What a lysine-rich patch asks of an antibody

The target is a YegP family protein from the Bacteroidota/Chlorobiota group, and the binder is an antibody Fv, whose heavy and light variable chains are called HC and LC here. Everything below about structure or binding is computed; nothing has been measured in a laboratory.

Target sequence: MKNPKFQIYTGANKKVYFRLKSGNGQVVLQSQGYKTKAGAKAGVASVKTHARSVKNFDVKQSKNGKYHFNLISKNKQIVGSSQMYTEKRGCNNGMGAVKKNASSKIEDLT
Starting antibody: VH: QVQLQESGPGLVAPSQSLSITCTVSGFSLTSYDVNWVRQPPGKGLEWLGMILDDGDTLYNSALKSRLSISKDNSKSQVFLKMNSLHTDDTARYYCARFDKDRLDYWGQGTTLTVSS VL: DIVLTQSPASLSASVGETVTITCRASGNVYIDLAWYQQKQGKSPQLLVYYASTLADGVPSRFSGSGSGTQYSLKINSLQPEDFGSYYCQHSYRSPITFGGGTKLEIK

Predicted structure:
């Protein structure tokens, strides 16, 4: 099994992002853009804190019936968002992957 | 619902300047970056640049000296200007929304022909 | 700049066949790789992002894969509406670049 990890990287728009990769290499959570690496690191810490409670996962269904989730902080800000899933079961498995891997190490790609 | 729509002059003479407007709806320009991409007839896609949610710009280095991207957040409009046009600038010009790492919504494009 | 090399540049195939298009990056793009479909006369449409995640509304016969510098788009059981051009694109770092495209034609 590959090691799950957070990756912090500077995107093409010069903003700093983090993403959480599961053991199979899929991105299970993707952050907003931060102005600084320190902001992105704080976002990773927020994932570790908030992923412990199922109440902080907000499941959405798109107009074409697909599912995704947002991880929400106590301040109601979106900490990260999932990919789109065709089935609710896949979405539920994605949330489980975030919970399971929320304490993963950071790979700094900046 | 998210939409982008380009409008431009259609036909411009060589050495003149281009101005194309991208009008957006369904999202705020203060929350998303917008990109410009062009496609010459029968050819592939070429990234021109982007304007970020905070107003900073990034440009294709090969074209940087001739390009300017700006926006008016209150009017939901993004502007592309290109100086010193030549016939090789003939292309379909697209604006597209950037969502973190992907161009998830594109306009229909507007064709620019540079000809005398 | 990261250069994306697509192959093949063109491809002829019949409805019902399975095809694979490849995209090689000149440097690691860390799965920040998207695929777009462009039907003739239309705008590009997002198919895949993060190398393997299907965009909303994309049929499951499309699949993306890859990591590092090597990426692929696979189309199972081609349908008439799948013919057109396909582009890969990375957003790992500035500038954004596209592959040269693959034209998929009916045989």
């Amino acid at each position: 099994m590959k090691n799950p990890k957070f990756q912090i990287y500077t995107g093409a728009n010069k903003k700093v992002y983090f993403r959480l990769k599961s053991g199979n290499g899929q991105v299970v959570l993707q952050s907003q853009g931060y102005k600084t690496k320190a902001g992105a690191k704080a976002g990773v810490a927020s994932v570790k804190t908030h992923a412990r409670s199922v109440k902080n996962f907000d499941v959405k269904q798109s107009k074409n019936g697909k599912y995704h989730f947002n991880l929400i902080s106590k301040n109601k800000q979106i900490v990260g968002s999932s990919q789109m899933y065709t089935e609710k079961r896949g979405c539920n498995n994605g949330m489980g992957a975030v919970k399971k891997n929320a304490s993963s190490k950071i790979e700094d790609l900046t | 619902q998210v939409q982008l729509q380009e409008s431009g002059p259609g036909l411009v003479a060589p050495s003149q300047s281009l101005s194309i407007t991208c009008t957006v709806s369904g999202f705020s320009l203060t929350s998303y970056d917008v990109n410009w991409v062009r496609q010459p007839p029968g050819k592939g896609l070429e990234w021109l640049g982007m304007i970020l949610d905070d107003g900073d710009t990034l440009y294709n280095s090969a074209l940087k000296s001739r390009l300017s991207i700006s926006k008016d957040n209150s009017k939901s409009q993004v502007f592309l200007k290109m100086n010193s046009l030549h016939t090789d600038d003939t292309a379909r010009y697209y604006c597209a929304r950037f969502d973190k790492d992907r161009l998830d919504y594109w306009g229909q494009g507007t064709t620019l022909t540079v000809s005398s | 700049d990261i250069v994306l090399t697509q192959s093949p540049a063109s491809l002829s195939a019949s409805v019902g066949e399975t095809v694979t298009i490849t995209c090689r990056a000149s440097g690691n793009v860390y799965i920040d790789l998207a695929w777009y479909q462009q039907k003739q006369g239309k705008s590009p449409q997002l198919l895949v992002y993060y190398a393997s995640t299907l965009a909303d509304g994309v049929p499951s016969r499309f699949s993306g894969s890859g990591s590092g510098t090597q990426y692929s788009l696979k189309i199972n059981s081609l349908q008439p509406e799948d013919f057109g051009s396909y582009y890969c694109q990375h957003s790992y770092r500035s500038p954004i670049t596209f592959g040269g495209g693959t034209k998929l034609e009916i045989k």

Residues are numbered sequentially along each chain, not by an antibody scheme.

The site is a strand surface edged by loops, and it is strongly basic: target Lys14, Lys15, Arg19, Lys21, Lys35 and Lys66 all lie in or around it. Between them sit polar and aromatic residues such as target Tyr9, Asn13, Tyr17 and Gln30. In the starting model, HC Asp33 and HC Asp53 form salt bridges with target Lys15, while LC Asp32 pairs with target Arg19. HC Met50, Leu52, Leu58 and Phe98 cluster around target Asn13. On the light chain, LC Tyr50 lies over target Val27 and Gln30, and LC Ser91, Ser94 and Ile96 meet target Ala12. Each mutant below is compared with the incumbent, the best design so far.

How does HC Asp101→Met, in the third heavy-chain loop, affect binding to the target? Binding is predicted to improve, and the mutant becomes the incumbent. The old aspartate only grazes target Tyr9 and Gln30. The methionine lies against target Tyr9, Gly11 and Tyr17, although neighbouring HC Lys100 gives up its own contact with Tyr17. A likely reason is that a greasy side chain suits these aromatic rings better than a charged one.

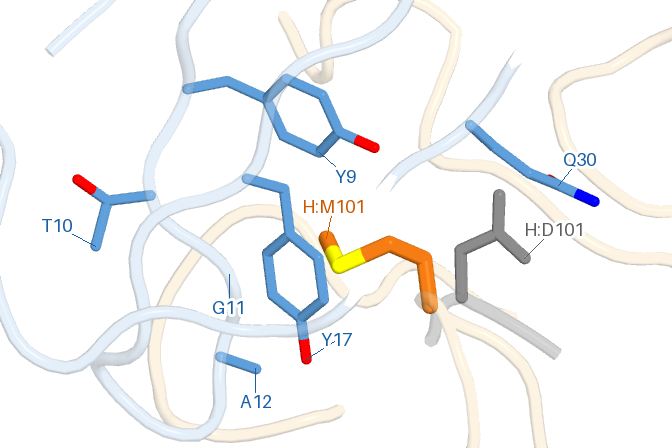
HC Asp101→Met near target Tyr9, Gly11, Tyr17 and Gln30, with the old side chain gray, the new one orange and the target blue. Dashes in these pictures mark polar contacts in a single prediction; the description keeps to bonds found in a majority of the models.

Does binding get worse or better with LC Asp56→His, in the second light-chain loop? Most likely neither, by the prediction, so the incumbent stays. The aspartate hydrogen-bonds to target Asn64 and touches Met84. The histidine loses that hydrogen bond but keeps Met84 and adds contact with the target's Lys66. The swap of one modest contact for another may explain the even result.

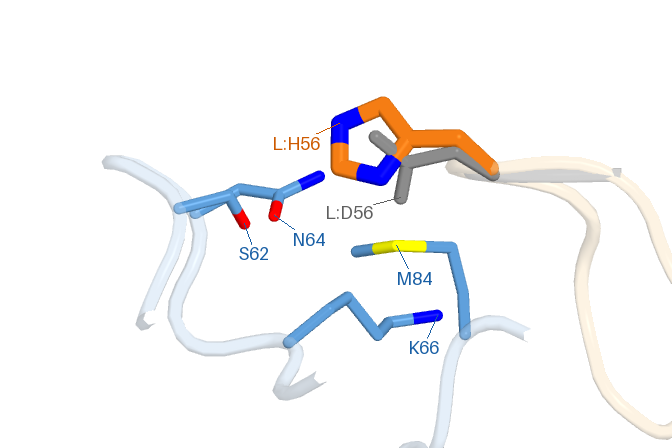
LC Asp56→His beside target Ser62, Asn64, Lys66 and Met84.

Does HC Lys100→Trp + LC Tyr92→Leu make the association less stable? Yes, it is predicted to become less stable, and the mutant is dropped. HC Lys100 rests on target Gln30; the tryptophan keeps that contact and spreads onto target Ser81 and Ser82. LC Tyr92 uses its side chain to hydrogen-bond to the backbone of target Leu109, which leucine cannot do, though the leucine's backbone does bond with that of target Ala12. The lost tyrosine bond may contribute, but the two edits are not separated.

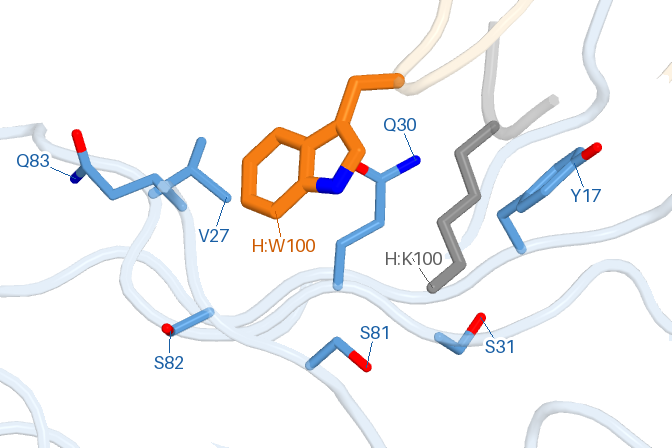
HC Lys100→Trp with target Gln30, Ser81, Ser82 and their neighbours.

Is HC Arg102→Asp + LC Tyr50→Asp + LC Thr53→Ser + LC Asp56→His a stronger binder? No, it is predicted to be a far weaker one, and the incumbent stands. Before the edits, HC Arg102 brushes target Gln30, LC Tyr50 hydrogen-bonds to target Tyr9 and Gln30 while covering Val27, LC Thr53 touches Gln83, and LC Asp56 bonds to Asn64. Afterwards the model no longer places the antibody reliably, so no new contacts can be described. Losing the tyrosine ring at LC 50 is a plausible contributor, but four edits came together and none can be singled out.

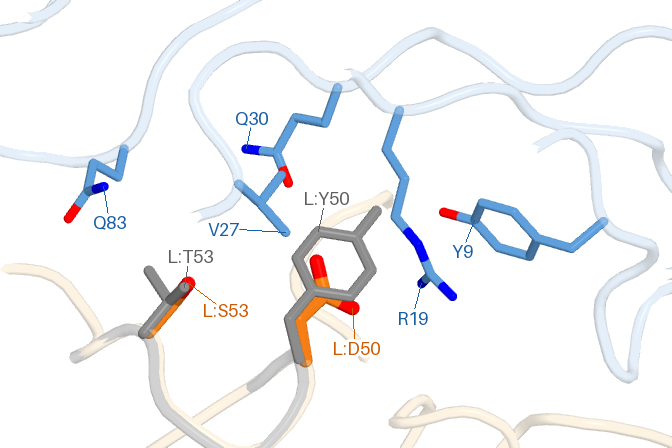
LC Tyr50→Asp and LC Thr53→Ser, laid onto the earlier design's pose, near target Tyr9, Val27, Gln30 and Gln83.

Is the interaction likely to be reinforced by LC Ile31→Phe, in the first light-chain loop? No, it is likely undermined, according to the prediction, and isoleucine stays. LC Ile31 sits snugly against target Arg19. The phenylalanine makes only glancing contact with target Arg19, Lys21 and Gly25. The bulkier, flat ring perhaps fits this spot less well than the compact isoleucine.

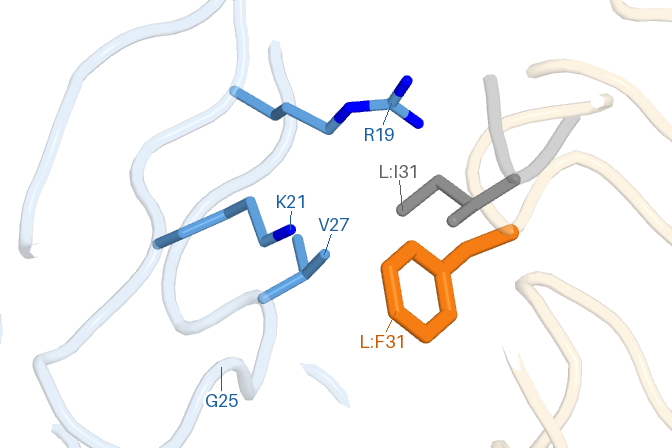
LC Ile31→Phe by target Arg19, Lys21, Gly25 and Val27.

Gain, loss or no change from HC Asp33→Glu + HC Asp54→Tyr? A loss, on the prediction, so both aspartates are kept. The glutamate at HC 33 preserves the hydrogen bond to target Asn13 and the salt bridge to Lys15. At HC 54, the aspartate's salt bridge with target Lys35 gives way to a tyrosine lying on Lys15 and Lys35. Elsewhere, LC Asp56 loses its bond to target Asn64. Removing a negative charge beside two lysines is the likelier cost, though the pair was not split.

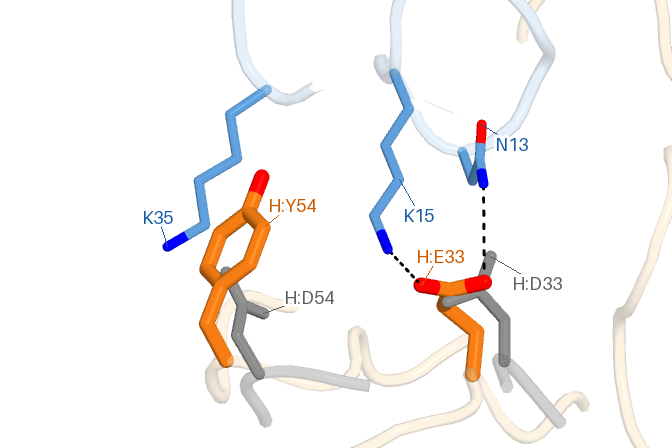
HC Asp33→Glu and HC Asp54→Tyr facing target Asn13, Lys15 and Lys35.

What does LC Tyr50→Phe do to binding? It is predicted to improve it, and the phenylalanine is carried forward. The edit removes only a hydroxyl, and with it the hydrogen bonds to target Tyr9 and Gln30. The ring still rests on target Val27 and Gln30. This suggests that the ring's packing matters more here than the hydroxyl, which may cost more to bury than its bonds repay.

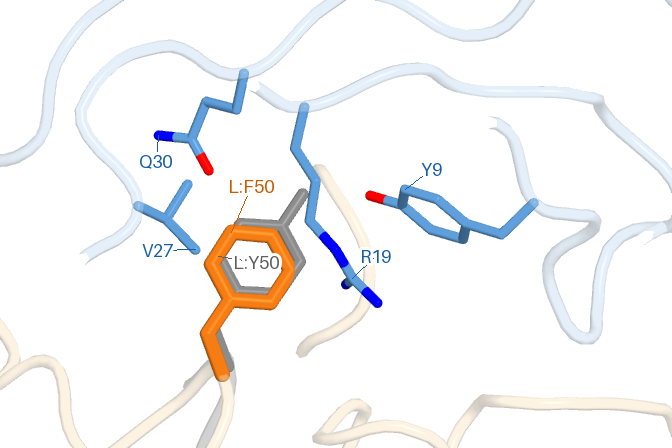
LC Tyr50→Phe over target Val27 and Gln30, with Tyr9 and Arg19 nearby.

And HC Asp33→Tyr + LC Phe50→Gly: would binding get worse or better? Much worse, most likely, and neither edit is kept. In the incumbent, HC Asp33 bonds to target Asn13 and Lys15, and LC Phe50 covers target Val27 and Gln30. With both replaced, the antibody has no dependable position in the model, so the new contacts are unknown. One edit removes a charge that faces a lysine and the other removes a whole side chain; either could matter, and their shares cannot be told apart.

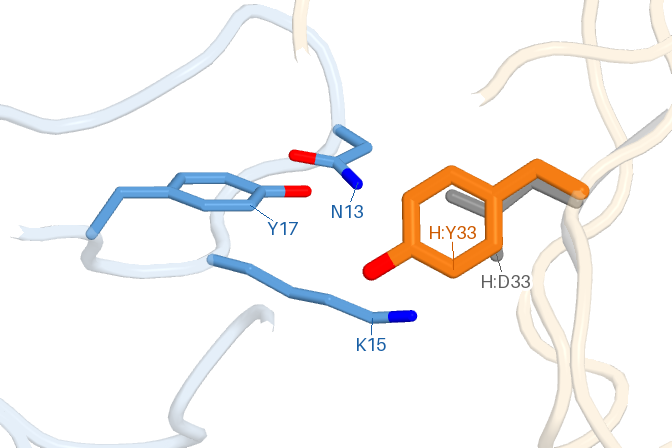
HC Asp33→Tyr, laid onto the earlier design's pose, near target Asn13, Lys15 and Tyr17.

Does LC Phe50→Val + LC Asp56→Leu + LC Ser91→Asn + LC Tyr92→Trp leave the association less stable? Yes, less stable, by the prediction, and the incumbent is unchanged. The valine at LC 50 holds no steady contact where phenylalanine covered target Val27 and Gln30. The leucine at LC 56 loses the bond to target Asn64. LC Asn91 keeps the backbone bond to target Ala12, and LC Trp92 leans on target Tyr9 and Leu109. The smaller side chain at LC 50 may be part of the trouble, but the set doesn't isolate it.

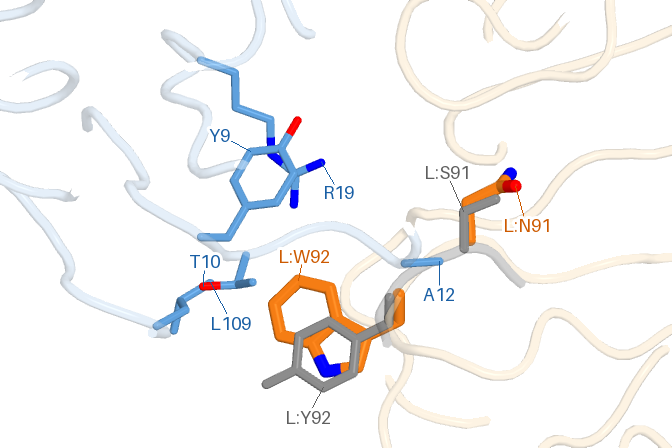
LC Tyr92→Trp and LC Ser91→Asn near target Tyr9, Thr10, Ala12, Arg19 and Leu109.

Is HC Asp54→Glu a stronger binder? No, it is predicted to bind about as well, and the aspartate remains. The aspartate forms a salt bridge with target Lys35, whereas the longer glutamate just brushes target Lys15. The contacts alone would suggest a loss. Perhaps keeping a negative charge near these lysines is enough.

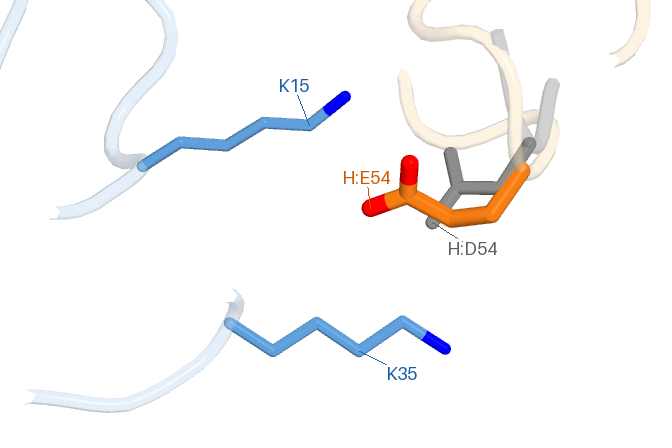
HC Asp54→Glu beside target Lys15 and Lys35.

Is binding likely to be reinforced by LC Tyr30→Glu + LC Asp56→His? Yes, it is likely reinforced, on the prediction, and both edits enter the incumbent. At LC 30 the backbone bond to target Arg19 disappears, while contact with Leu109 remains. The histidine at LC 56 now hydrogen-bonds to target Asn64 and touches Lys66 and Met84. Glutamate does add negative charge to a site rich in positive charge, which may help, but this pair cannot show which edit matters.

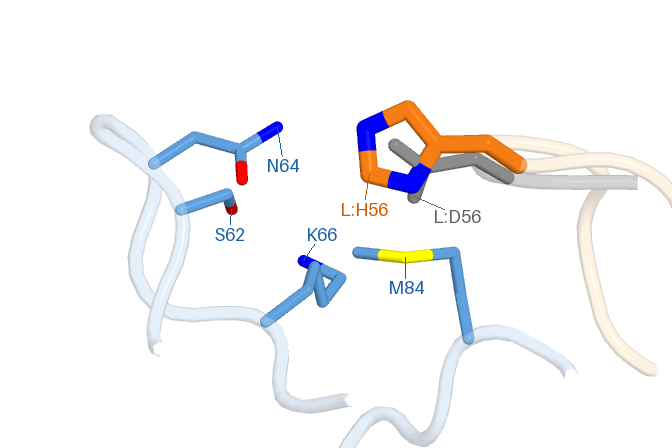
LC Asp56→His with target Ser62, Asn64, Lys66 and Met84.

Gain, loss or no change from HC Lys100→Asn? No change is expected, so lysine stays for now. The lysine rests on target Gln30. The asparagine hydrogen-bonds to target Tyr9 and to the backbone of Ser31, and touches Tyr17, while neighbouring HC Met101 lets go of Tyr17. The new polar bonds may be offset by the contacts given up.

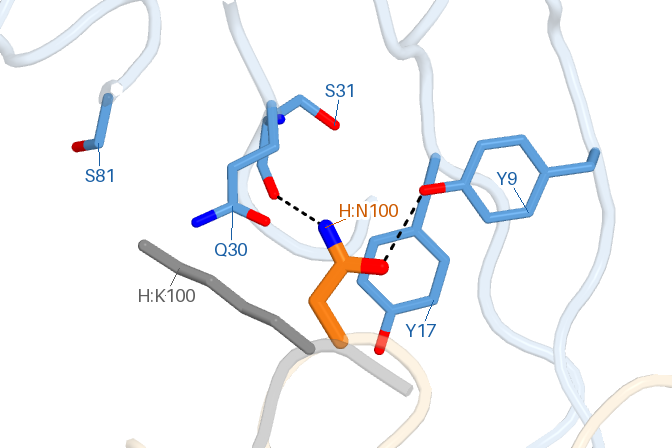
HC Lys100→Asn among target Tyr9, Tyr17, Gln30, Ser31 and Ser81.

What is the effect of HC Phe98→Tyr + HC Lys100→Asn + HC Met101→Thr + LC Glu30→His? Binding is predicted to improve, and all four edits are carried forward. HC Tyr98 stays against target Asn13 and adds a hydrogen bond to the backbone of Ala12. HC Asn100 makes the same bonds to target Tyr9 and Ser31 as before. HC Thr101 keeps only Tyr9 of the methionine's contacts. LC His30 touches target Leu109, and its backbone bonds to Arg19. Better-matched polar contacts are a reasonable explanation, but the credit belongs to the set.

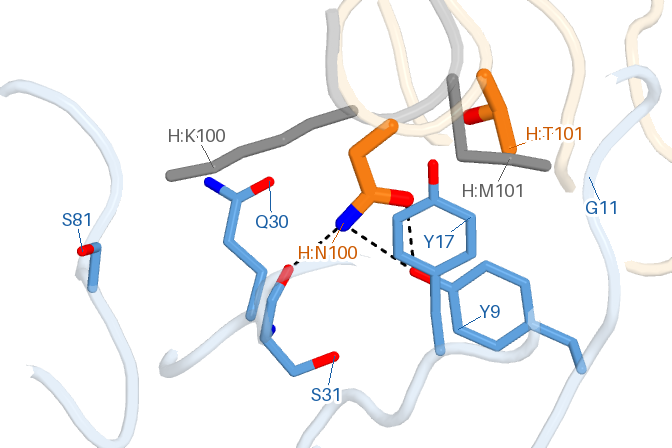
HC Lys100→Asn and HC Met101→Thr near target Tyr9, Gly11, Tyr17, Gln30, Ser31 and Ser81.

Would HC Asn100→Gln make binding worse or better? Worse, most likely, so asparagine is retained. The asparagine's bonds to target Tyr9 and the Ser31 backbone vanish, along with its contact with Tyr17; the glutamine merely rests on target Gln30. Both side chains carry the same amide group, so the extra length is the probable culprit.

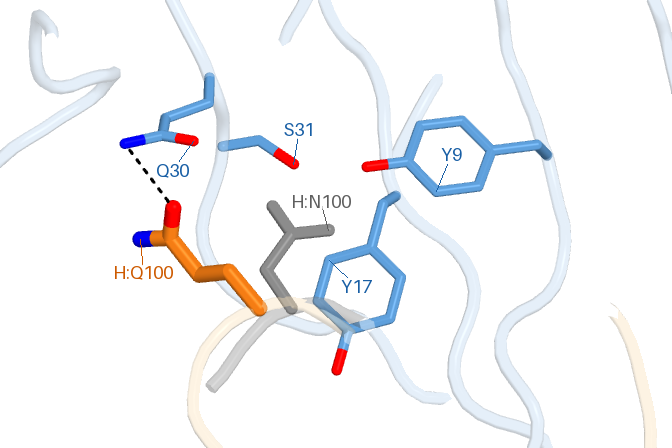
HC Asn100→Gln facing target Tyr9, Tyr17, Gln30 and Ser31.

Is the association less stable with HC Asp53→Val + HC Tyr98→Asn? Yes, it is predicted to be less stable, and the incumbent holds. HC Asp53 loses its salt bridge with target Lys15, as valine has no charge to offer. At HC 98, asparagine drops the bond to the Ala12 backbone and hardly meets target Asn13. Both losses look harmful, but their separate weights are unknown.

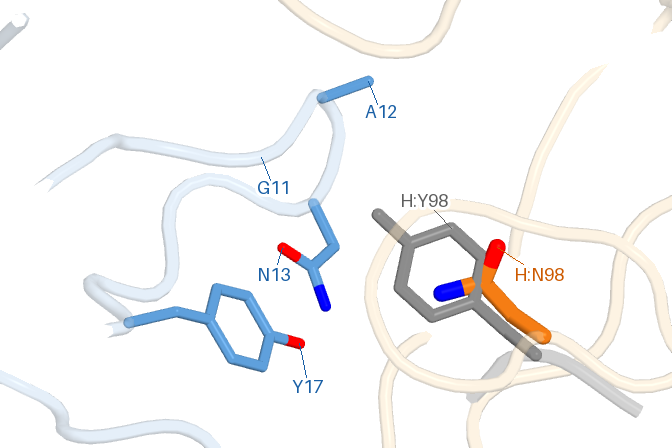
HC Tyr98→Asn near target Gly11, Ala12, Asn13 and Tyr17.

Is HC Asn100→Glu + LC Phe50→Tyr + LC His56→Asp + LC Tyr92→Phe a stronger binder? No, it is predicted to be much weaker, and none of it is kept. HC Glu100 bonds to target Gln30 but loses Tyr9 and the Ser31 backbone. LC Tyr50 gains a bond to Gln30, and LC Asp56 trades Asn64 for a salt bridge with Lys66. LC Phe92, lacking a hydroxyl, loses its bond to the Leu109 backbone. The new polar contacts evidently don't make up for the rest, though the contacts don't show which edit costs most.

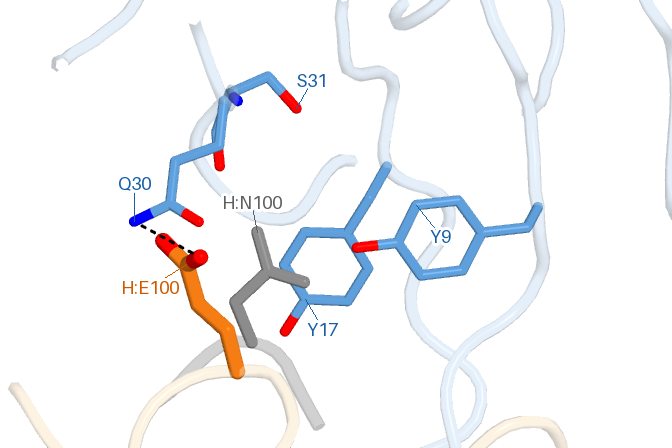
HC Asn100→Glu by target Tyr9, Tyr17, Gln30 and Ser31.

The best design is therefore the one that brought in HC Tyr98, Asn100 and Thr101 with LC His30. It also carries LC Phe50 and LC His56, and is predicted to bind far better than the starting antibody.

Final antibody: VH: QVQLQESGPGLVAPSQSLSITCTVSGFSLTSYDVNWVRQPPGKGLEWLGMILDDGDTLYNSALKSRLSISKDNSKSQVFLKMNSLHTDDTARYYCARYDNTRLDYWGQGTTLTVSS VL: DIVLTQSPASLSASVGETVTITCRASGNVHIDLAWYQQKQGKSPQLLVYFASTLAHGVPSRFSGSGSGTQYSLKINSLQPEDFGSYYCQHSYRSPITFGGGTKLEIK

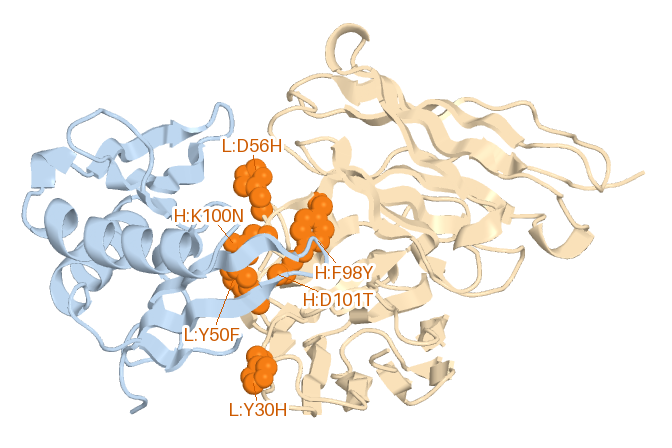
The whole final complex, with the target pale blue, the binder pale orange and the side chains that differ from the start shown as orange spheres.

What does this target want from a binder? Above all, the predictions favor acids facing its basic residues: HC Asp33 and Asp53 toward target Lys15, HC Asp54 toward Lys35, and LC Asp32 toward Arg19. Every mutant that replaced one of the three heavy-chain acids with an uncharged residue fared worse, though always alongside another edit. Glutamate is tolerated at HC 54.

LC 50 calls for a flat aromatic ring over target Val27 and Gln30, with phenylalanine favored over tyrosine. Aspartate, glycine and valine there appeared only in losing combinations. LC 31 favors compact isoleucine over phenylalanine.

In the third heavy-chain loop, HC 100 suits a short amide that can reach target Tyr9 and Ser31. Lysine did about as well when swapped alone, but glutamine did worse, and tryptophan and glutamate sat in losing sets. HC 101 prefers methionine to aspartate; threonine works within the final set. An aromatic residue at HC 98 looks useful against target Asn13 and Ala12, with tyrosine's benefit over phenylalanine unproven on its own.

LC Tyr92 seems worth keeping for its bond to the Leu109 backbone, since its replacements all came in weaker mutants. LC 56 accepts aspartate or histidine, and LC 30 remains an open question, because its edits never stood alone. The things to avoid are giving up acids near the lysines, shrinking the ring at LC 50, and lengthening the amide at HC 100.